# Fitting a nanobody to a helix-turn-helix regulator

How can flexible loops grip a helical surface that mixes greasy side chains with polar groups? Burying nonpolar surface is favorable, but buried polar atoms need partners to replace the water they lose. The target here is a helix-turn-helix transcriptional regulator from Pasteurellaceae.

Target sequence: MTLQAHTDPNKRCSLAEVKNLAGGVSHTFIYQQVKKGLLAPPEKLGRMSRWKYADVMAWLNGETAQAH

Starting nanobody: DVQLVESGGGLVNPGGSLRLSCAASGRPISRYVTGWFRQAPGKEREFVVAIFPTGVTGDAVSLEGRFTISRDNAKNTVYLQINSLRPEDTAVYYCASFRLTELVDIRDSSVYAYWGQGTLVTVSS

Structure prediction before any mutation:
């Protein structure tokens, strides 16, 4: 068990971190999840994409509802 | 608490296929991250593949996509489909699960709280 539960829920994850946390999925798969509305879109800082920790958690737990 | 029981192991020829089952009881397995690990004789347990509650899957790249995880929520069961079997796939295969309450490395066996007893897969050489 990691101690990351006490990390700031607004912490940001890079694309590389999101890929790793999801078990090694591809860049293309991540952005398809965003396009489908299953993963909240990232914030842009220049060329870098960042995802909120809380959004990645909701995604992997199936708590992000599709808009319908 | 969830209880996990693996089945489906056995002796197979190289190039063959096998489907392992991980029957869960006590709690809905769909609420858990569920993964497959394997341990060959004299080696450390290694990550094979896992499925998240949302249905996203992640696998070990070194296994070249030969291992596919799926879940049947009505049967409360997770499956491992193993294709193009090779002698180096010989191992005891374990099903494991945990509740995702913080972002962790799902390839790290220490994050998994619940473990089955394992099922042996032997690929003839």
């Amino acid at each position: 068990m990691t101690l990351q539960a006490h990390t700031d829920p607004n912490k940001r994850c890079s694309l590389a971190e999101v890929k790793n946390l999801a078990g090694g999925v591809s860049h293309t798969f991540i952005y398809q999840q965003v396009k489908k509305g299953l993963l909240a879109p990232p914030e842009k800082l220049g060329r870098m994409s960042r995802w909120k920790y809380a959004d990645v958690m909701a995604w992997l737990n199936g708590e992000t509802a599709q808009a319908h | 608490d969830v209880q996990l029981v693996e089945s489906g192991g056995g002796l197979v020829n190289p190039g063959g296929s096998l489907r392992l089952s991980c029957a869960a009881s006590g709690r809905p397995i769909s609420r858990y991250v569920t993964g497959w690990f394997r341990q060959a004789p004299g080696k450390e347990r290694e990550f094979v593949v896992a499925i998240f509650p949302t249905g996203v899957t992640g696998d070990a790249v070194s296994l070249e996509g030969r291992f596919t995880i799926s879940r049947d929520n009505a049967k409360n069961t997770v499956y491992l489909q193993i294709n193009s079997l090779r002698p180096e796939d010989t191992a005891v295969y374990y099903c494991a699960s945990f509740r995702l309450t913080e972002l962790v490395d799902i390839r790290d066996s220490s994050v998994y709280a619940y473990w089955g007893q394992g099922t042996l897969v032997t690929v003839s050489s």

All structures and changes in binding described here come from computation, with nothing measured. Numbering runs sequentially along each chain and follows no antibody scheme. Every swap is in the binder, and its contact partners belong to the target.

## Round 1: T54V

Problem: Thr54 in CDR2 rests against target Trp59 and Leu60 and hydrogen-bonds to the Trp59 backbone. What does T54V do?

Solution: It comes out ahead in the prediction and becomes the running best. Valine keeps both neighbors and a backbone-to-backbone bond with Leu60, and adds Gly62. Threonine's hydroxyl seems dispensable.

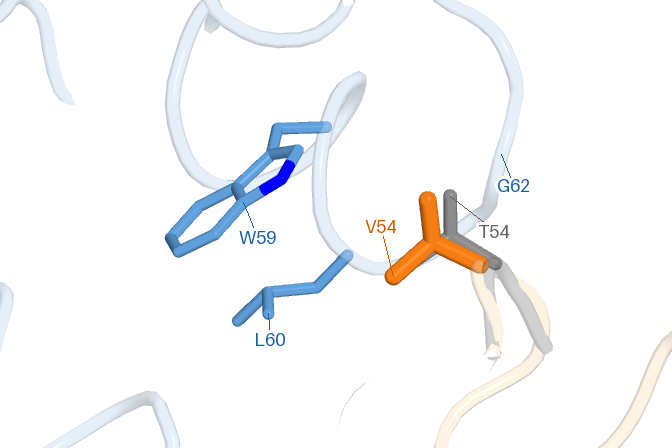
T54V, old side chain gray and new orange, with target Trp59, Leu60 and Gly62 in blue. Throughout, dashed lines are the polar contacts of just the one model drawn; the text goes by what most predictions agree on, which may be fewer bonds.

## Round 2: V56I, E102V, V111A

Problem: Val56 in CDR2 meets target Phe29 and Trp59. In CDR3, Glu102 hydrogen-bonds to His6, while Val111 has no lasting partner. How do V56I, E102V and V111A fare?

Solution: The trio is predicted to come out ahead and is carried forward. Ile56 keeps both aromatic partners, perhaps filling the space better, while Val102 and Ala111 only graze the target. Binder Val54 loses Trp59, and Leu100 loses Met57. No single swap can take the credit.

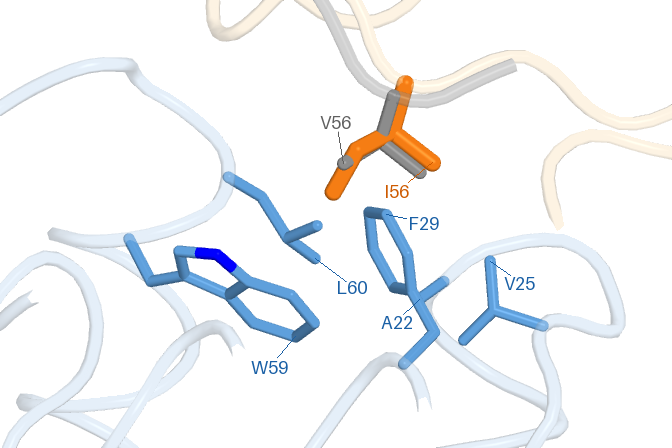
V56I beside target Phe29 and Trp59.

## Round 3: V54H, L103I, R107H

Problem: Val54 touches target Leu60 and Gly62. In CDR3, Leu103 nestles among Leu21, Tyr53, Val56 and Met57, and Arg107 hydrogen-bonds to Asn20. What follows from V54H, L103I and R107H?

Solution: The variant falls far behind in the prediction. It cannot be placed reliably on the target, so contacts offer no explanation.

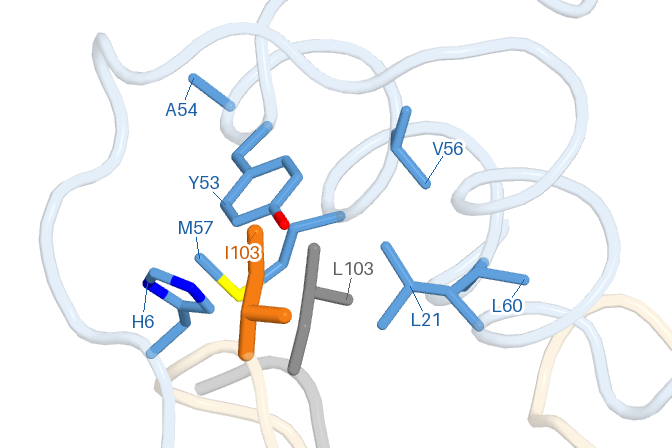
L103I among target Leu21, Tyr53, Val56 and Met57.

## Round 4: I56W

Problem: Binder Ile56 lies against target Phe29 and Trp59. How does I56W suit these aromatic neighbors?

Solution: The prediction puts it far behind. Tryptophan keeps both partners and adds Ala22 and Leu60, and binder Leu100 regains Met57. More contact need not mean better fit: the rigid indole may be too bulky here.

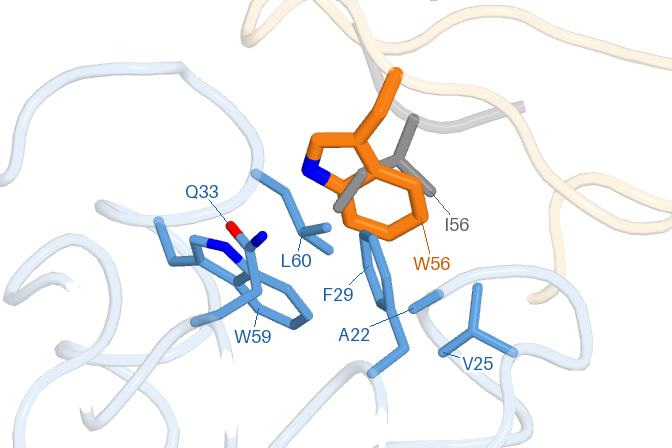
I56W with target Ala22, Phe29, Trp59 and Leu60.

## Round 5: V54N, V104T

Problem: Val54 adjoins target Leu60 and Gly62, and Val104 in CDR3 touches Leu3. What happens with the more polar V54N and V104T?

Solution: This pair comes out ahead in the prediction, giving a new running best. Asn54 restores packing against Trp59 and a hydrogen bond to its backbone, while Thr104 just brushes Leu21. That bond may help, but valine outdid threonine without it, and the second swap could matter too.

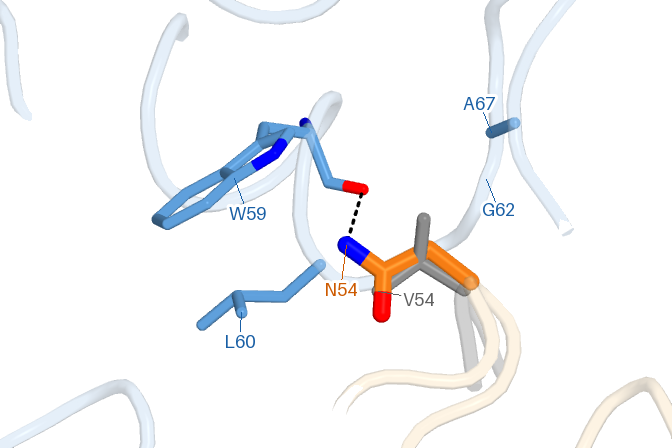
V54N near target Trp59, Leu60 and Gly62.

## Round 6: F52L, I56F

Problem: Phe52 in CDR2 covers target Ala22 and Leu60, and Ile56 meets Phe29 and Trp59. What if F52L and I56F relocate the aromatic ring?

Solution: The design lands far behind in the prediction. Leu52 loses Ala22, Phe56 trades Trp59 for Ala22, and binder Leu103 loses target Val56. Either swap could be responsible.

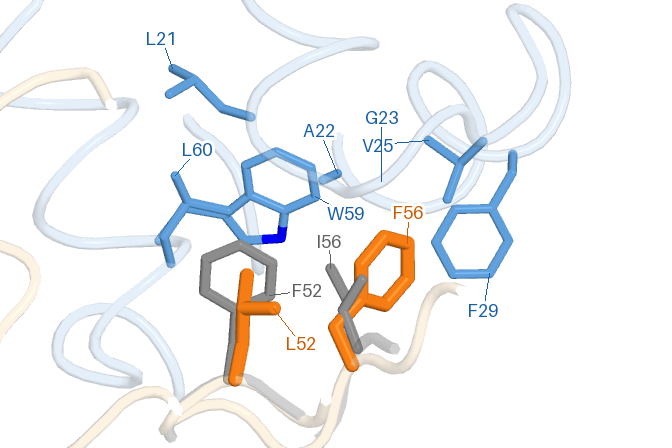
F52L and I56F with target Ala22, Phe29, Trp59 and Leu60.

## Round 7: F52L

Problem: With Ile56 unchanged, what does F52L alone do to Phe52's contact with target Ala22 and Leu60?

Solution: It too is predicted far behind. Leucine keeps only Leu60, and binder Leu103 again loses target Val56. The ring probably spans a gap that leucine cannot, and may steady CDR3's seating.

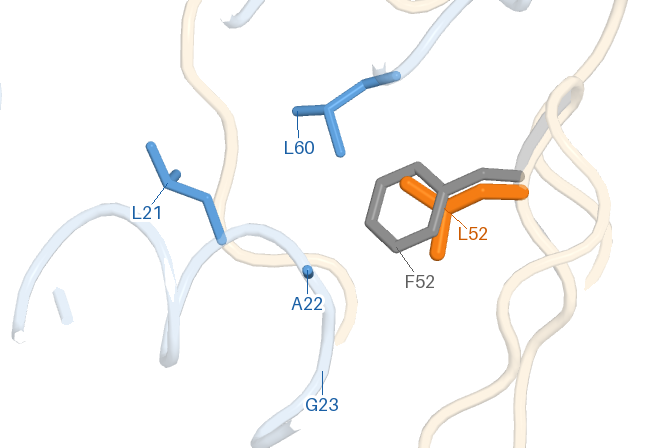
F52L near target Ala22 and Leu60.

## Round 8: P53L, G55V, I56T

Problem: In CDR2, Pro53 touches target Asn61, Gly55 has no regular partner, and Ile56 meets Phe29 and Trp59. Where do P53L, G55V and I56T lead?

Solution: They come out far behind in the prediction, with no dependable binding arrangement. Replacing both proline and glycine may reshape the loop, though no contacts confirm this.

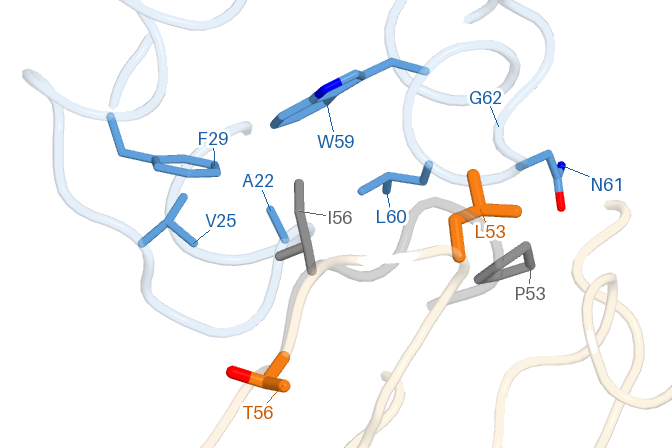
P53L and I56T overlaid on the earlier pose, with target Phe29, Trp59 and Asn61.

## Round 9: P28T, F52Y, I56V

Problem: Pro28 in CDR1 makes no sustained contact, Phe52 covers target Ala22 and Leu60, and Ile56 meets Phe29 and Trp59. What about P28T, F52Y and I56V?

Solution: The prediction leaves them far behind. Tyr52 keeps its neighbors and hydrogen-bonds to the Leu21 backbone, binder Val56 exchanges Trp59 for Ala22, and Thr28 stays uninvolved. Accommodating the hydroxyl might shift CDR2, but the swaps are not separated.

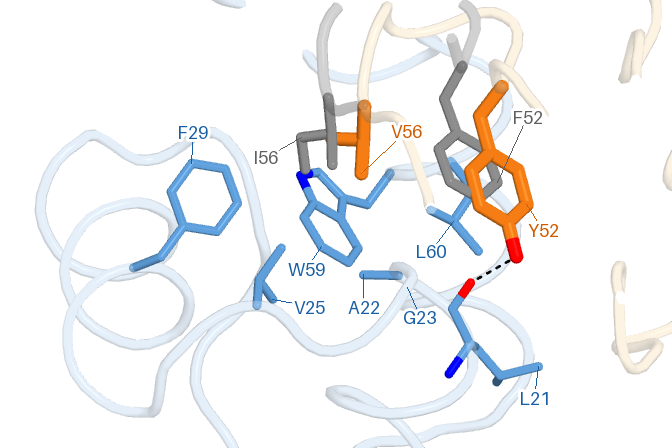
F52Y and I56V with target Leu21, Ala22, Phe29 and Leu60.

## Round 10: G55S, L100F

Problem: Gly55 lacks a steady partner. Leu100 in CDR3 lies along target Leu60 and Asn61, its backbone hydrogen-bonded to Asn61. How do G55S and L100F compare?

Solution: They come out behind in the prediction. Ser55 finds no partner, Phe100 adds Met57, and binder Arg107 bonds to the Asn20 backbone. However, Leu103 loses target Val56, so the ring may disturb nearby packing.

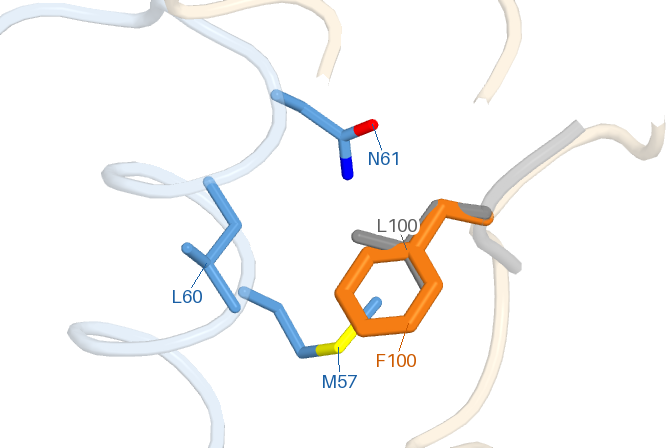
L100F beside target Met57, Leu60 and Asn61.

## Round 11: N54Y, L100P

Problem: Asn54 hydrogen-bonds to the backbones of target Trp59 and Leu60, and Leu100's backbone bonds to Asn61. What is the effect of N54Y and L100P?

Solution: Far behind in the prediction, this variant has no trustworthy placement. Proline lacks a backbone NH and tyrosine is bulky, so either might disrupt those bonds.

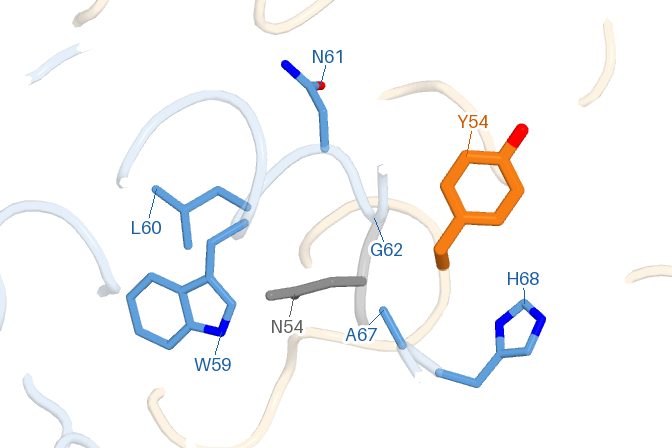
N54Y overlaid on the earlier pose, with target Trp59, Leu60 and Asn61.

## Round 12: F52Y, R107Q

Problem: Phe52 covers target Ala22 and Leu60, while Arg107 now only skims Asn20, Gly23 and Gly24. What do F52Y and R107Q bring?

Solution: The pair finishes far behind in the prediction. Tyr52 again bonds to the Leu21 backbone, and Gln107 has no stable contact. Binder Ile56 gains Ala22, but Leu103 loses target Val56. Tyrosine, shared with round 9, is the likelier cause, though never tested alone.

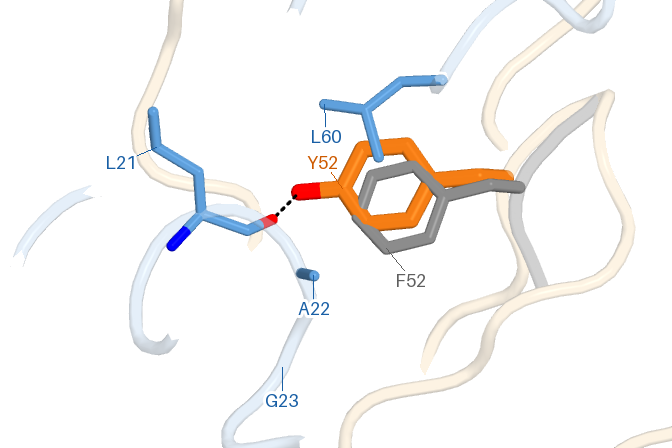
F52Y with target Leu21, Ala22 and Leu60.

## Round 13: L103F

Problem: Leu103 sits among target Leu21, Tyr53, Val56 and Met57, with a backbone hydrogen bond to Tyr53. How does L103F fit?

Solution: It comes out behind in the prediction. Phenylalanine keeps those neighbors but loses the bond, suggesting that the ring displaces the loop's backbone.

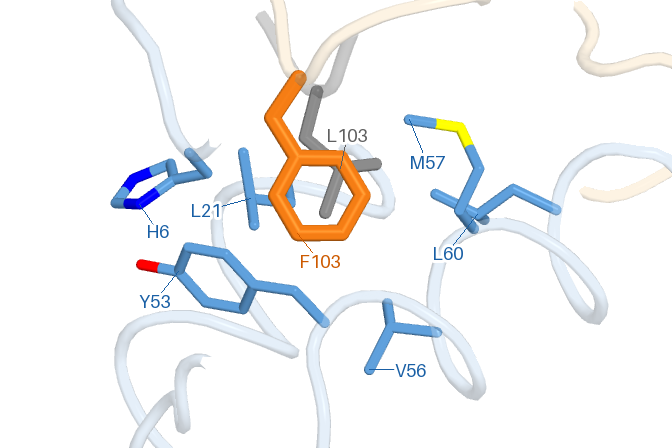
L103F among target Leu21, Tyr53, Val56 and Met57.

## Round 14: D59A, L100I, L103F

Problem: Asp59 in CDR2 grazes target Gly23, Leu100 lies along Leu60 and Asn61, and Leu103 fills the pocket by Tyr53. What results from D59A, L100I and L103F?

Solution: The prediction places them far behind. Ala59 still grazes Gly23, and Ile100 shifts its packing from Asn61 to Met57. Phe103 keeps the Tyr53 bond this time and reaches Thr7, but leaves Leu21, Val56 and Met57. The ring apparently struggles to retain both pocket and bond.

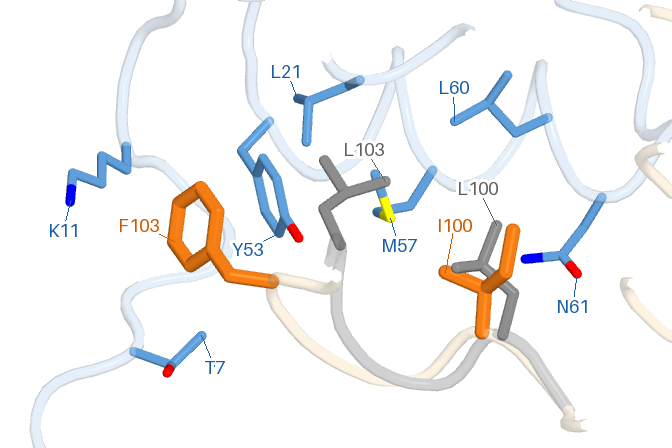
L100I and L103F with target Thr7, Tyr53, Met57 and Leu60.

## Round 15: T57K, G58D, T101Y

Problem: In CDR2, Thr57 lightly touches target Ala22, Gly23 and Val25, and Gly58 brushes Gly23. Thr101 in CDR3 grazes Met57. What do T57K, G58D and T101Y do at this rim?

Solution: They trail the running best in the prediction. Asp58 settles against Gly23, while Lys57 and Tyr101 remain marginal. The contacts give no clear cause.

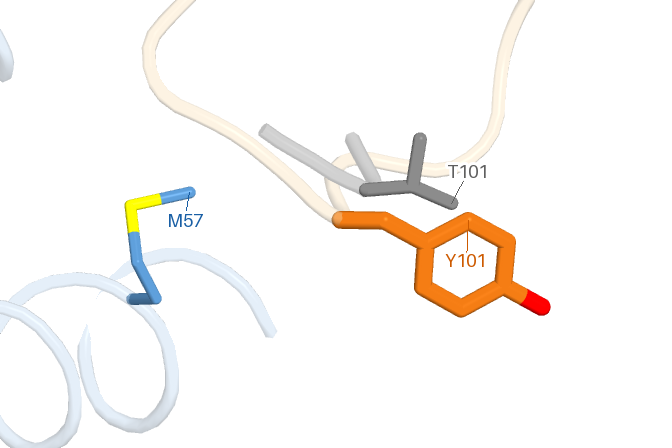
T101Y near target Met57.

## Round 16: I56F, V102G, T104L

Problem: Ile56 meets target Phe29 and Trp59, Val102 now rests on His6, and Thr104 brushes Leu21. How do I56F, V102G and T104L fare?

Solution: They drop far behind in the prediction, and the docking is uncertain. Crowding at position 56 would fit round 4, but glycine could also loosen CDR3.

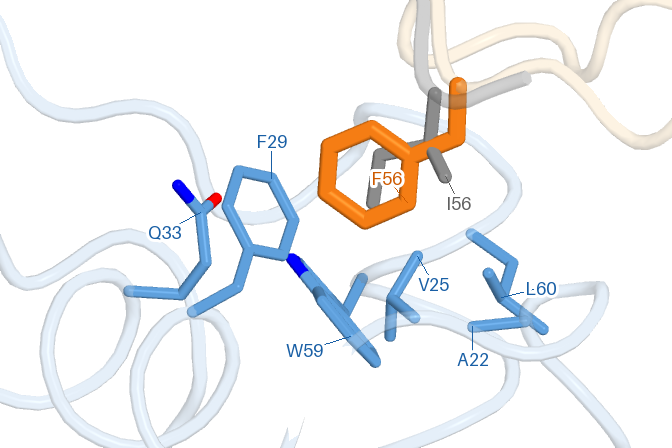
I56F beside target Phe29 and Trp59.

## Round 17: P53H, V102H, R107H

Problem: Pro53 touches target Asn61, Val102 rests on His6, and Arg107 skims the Asn20 region. What happens with P53H, V102H and R107H?

Solution: The histidines come out far behind in the prediction. His53 adds a bond to the Asn61 backbone, His102 moves from His6 to Thr2, and His107 stays peripheral. Losing proline's rigidity may outweigh the new bond, though no swap is isolated.

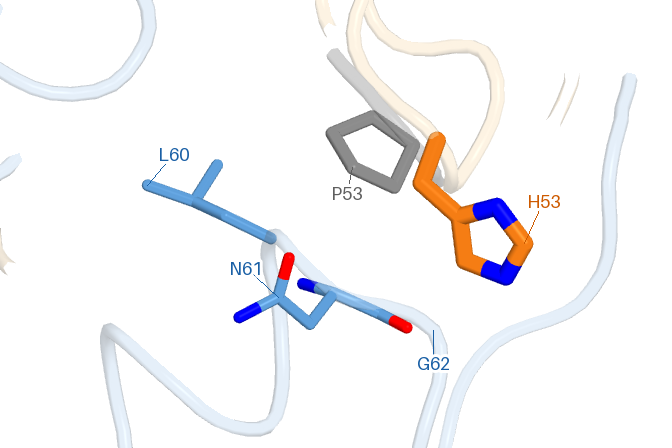
P53H with target Leu60, Asn61 and Gly62.

## What the target asks for

The overall best is the round 5 design, carrying T54N, V56I, E102V, V104T and V111A. It is predicted to come out far ahead of the start, with moderate confidence in its interface.

Final nanobody: DVQLVESGGGLVNPGGSLRLSCAASGRPISRYVTGWFRQAPGKEREFVVAIFPNGITGDAVSLEGRFTISRDNAKNTVYLQINSLRPEDTAVYYCASFRLTVLTDIRDSSAYAYWGQGTLVTVSS

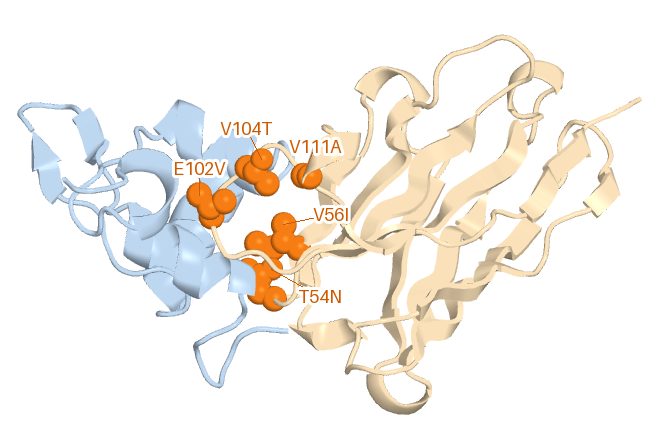
The final complex, target pale blue and binder pale orange, with changed side chains as orange spheres.

In CDR2, the predictions favor Phe52 across target Ala22 and Leu60, a medium aliphatic Ile56 against Phe29 and Trp59, and a compact residue at 54, such as asparagine, beside the Trp59 and Leu60 backbone. In CDR3, they favor Leu103 in the pocket of Leu21, Tyr53, Val56 and Met57, with its backbone bond intact. Pro53 and Leu100 by Asn61, and Val102 by His6, complete the interface, although they were only changed in combination.

The predictions argue against leucine and probably tyrosine at 52, and against aromatic rings at 56 or 103. They favor a close fit over extra bulk or hydrogen bonds gained at the expense of packing.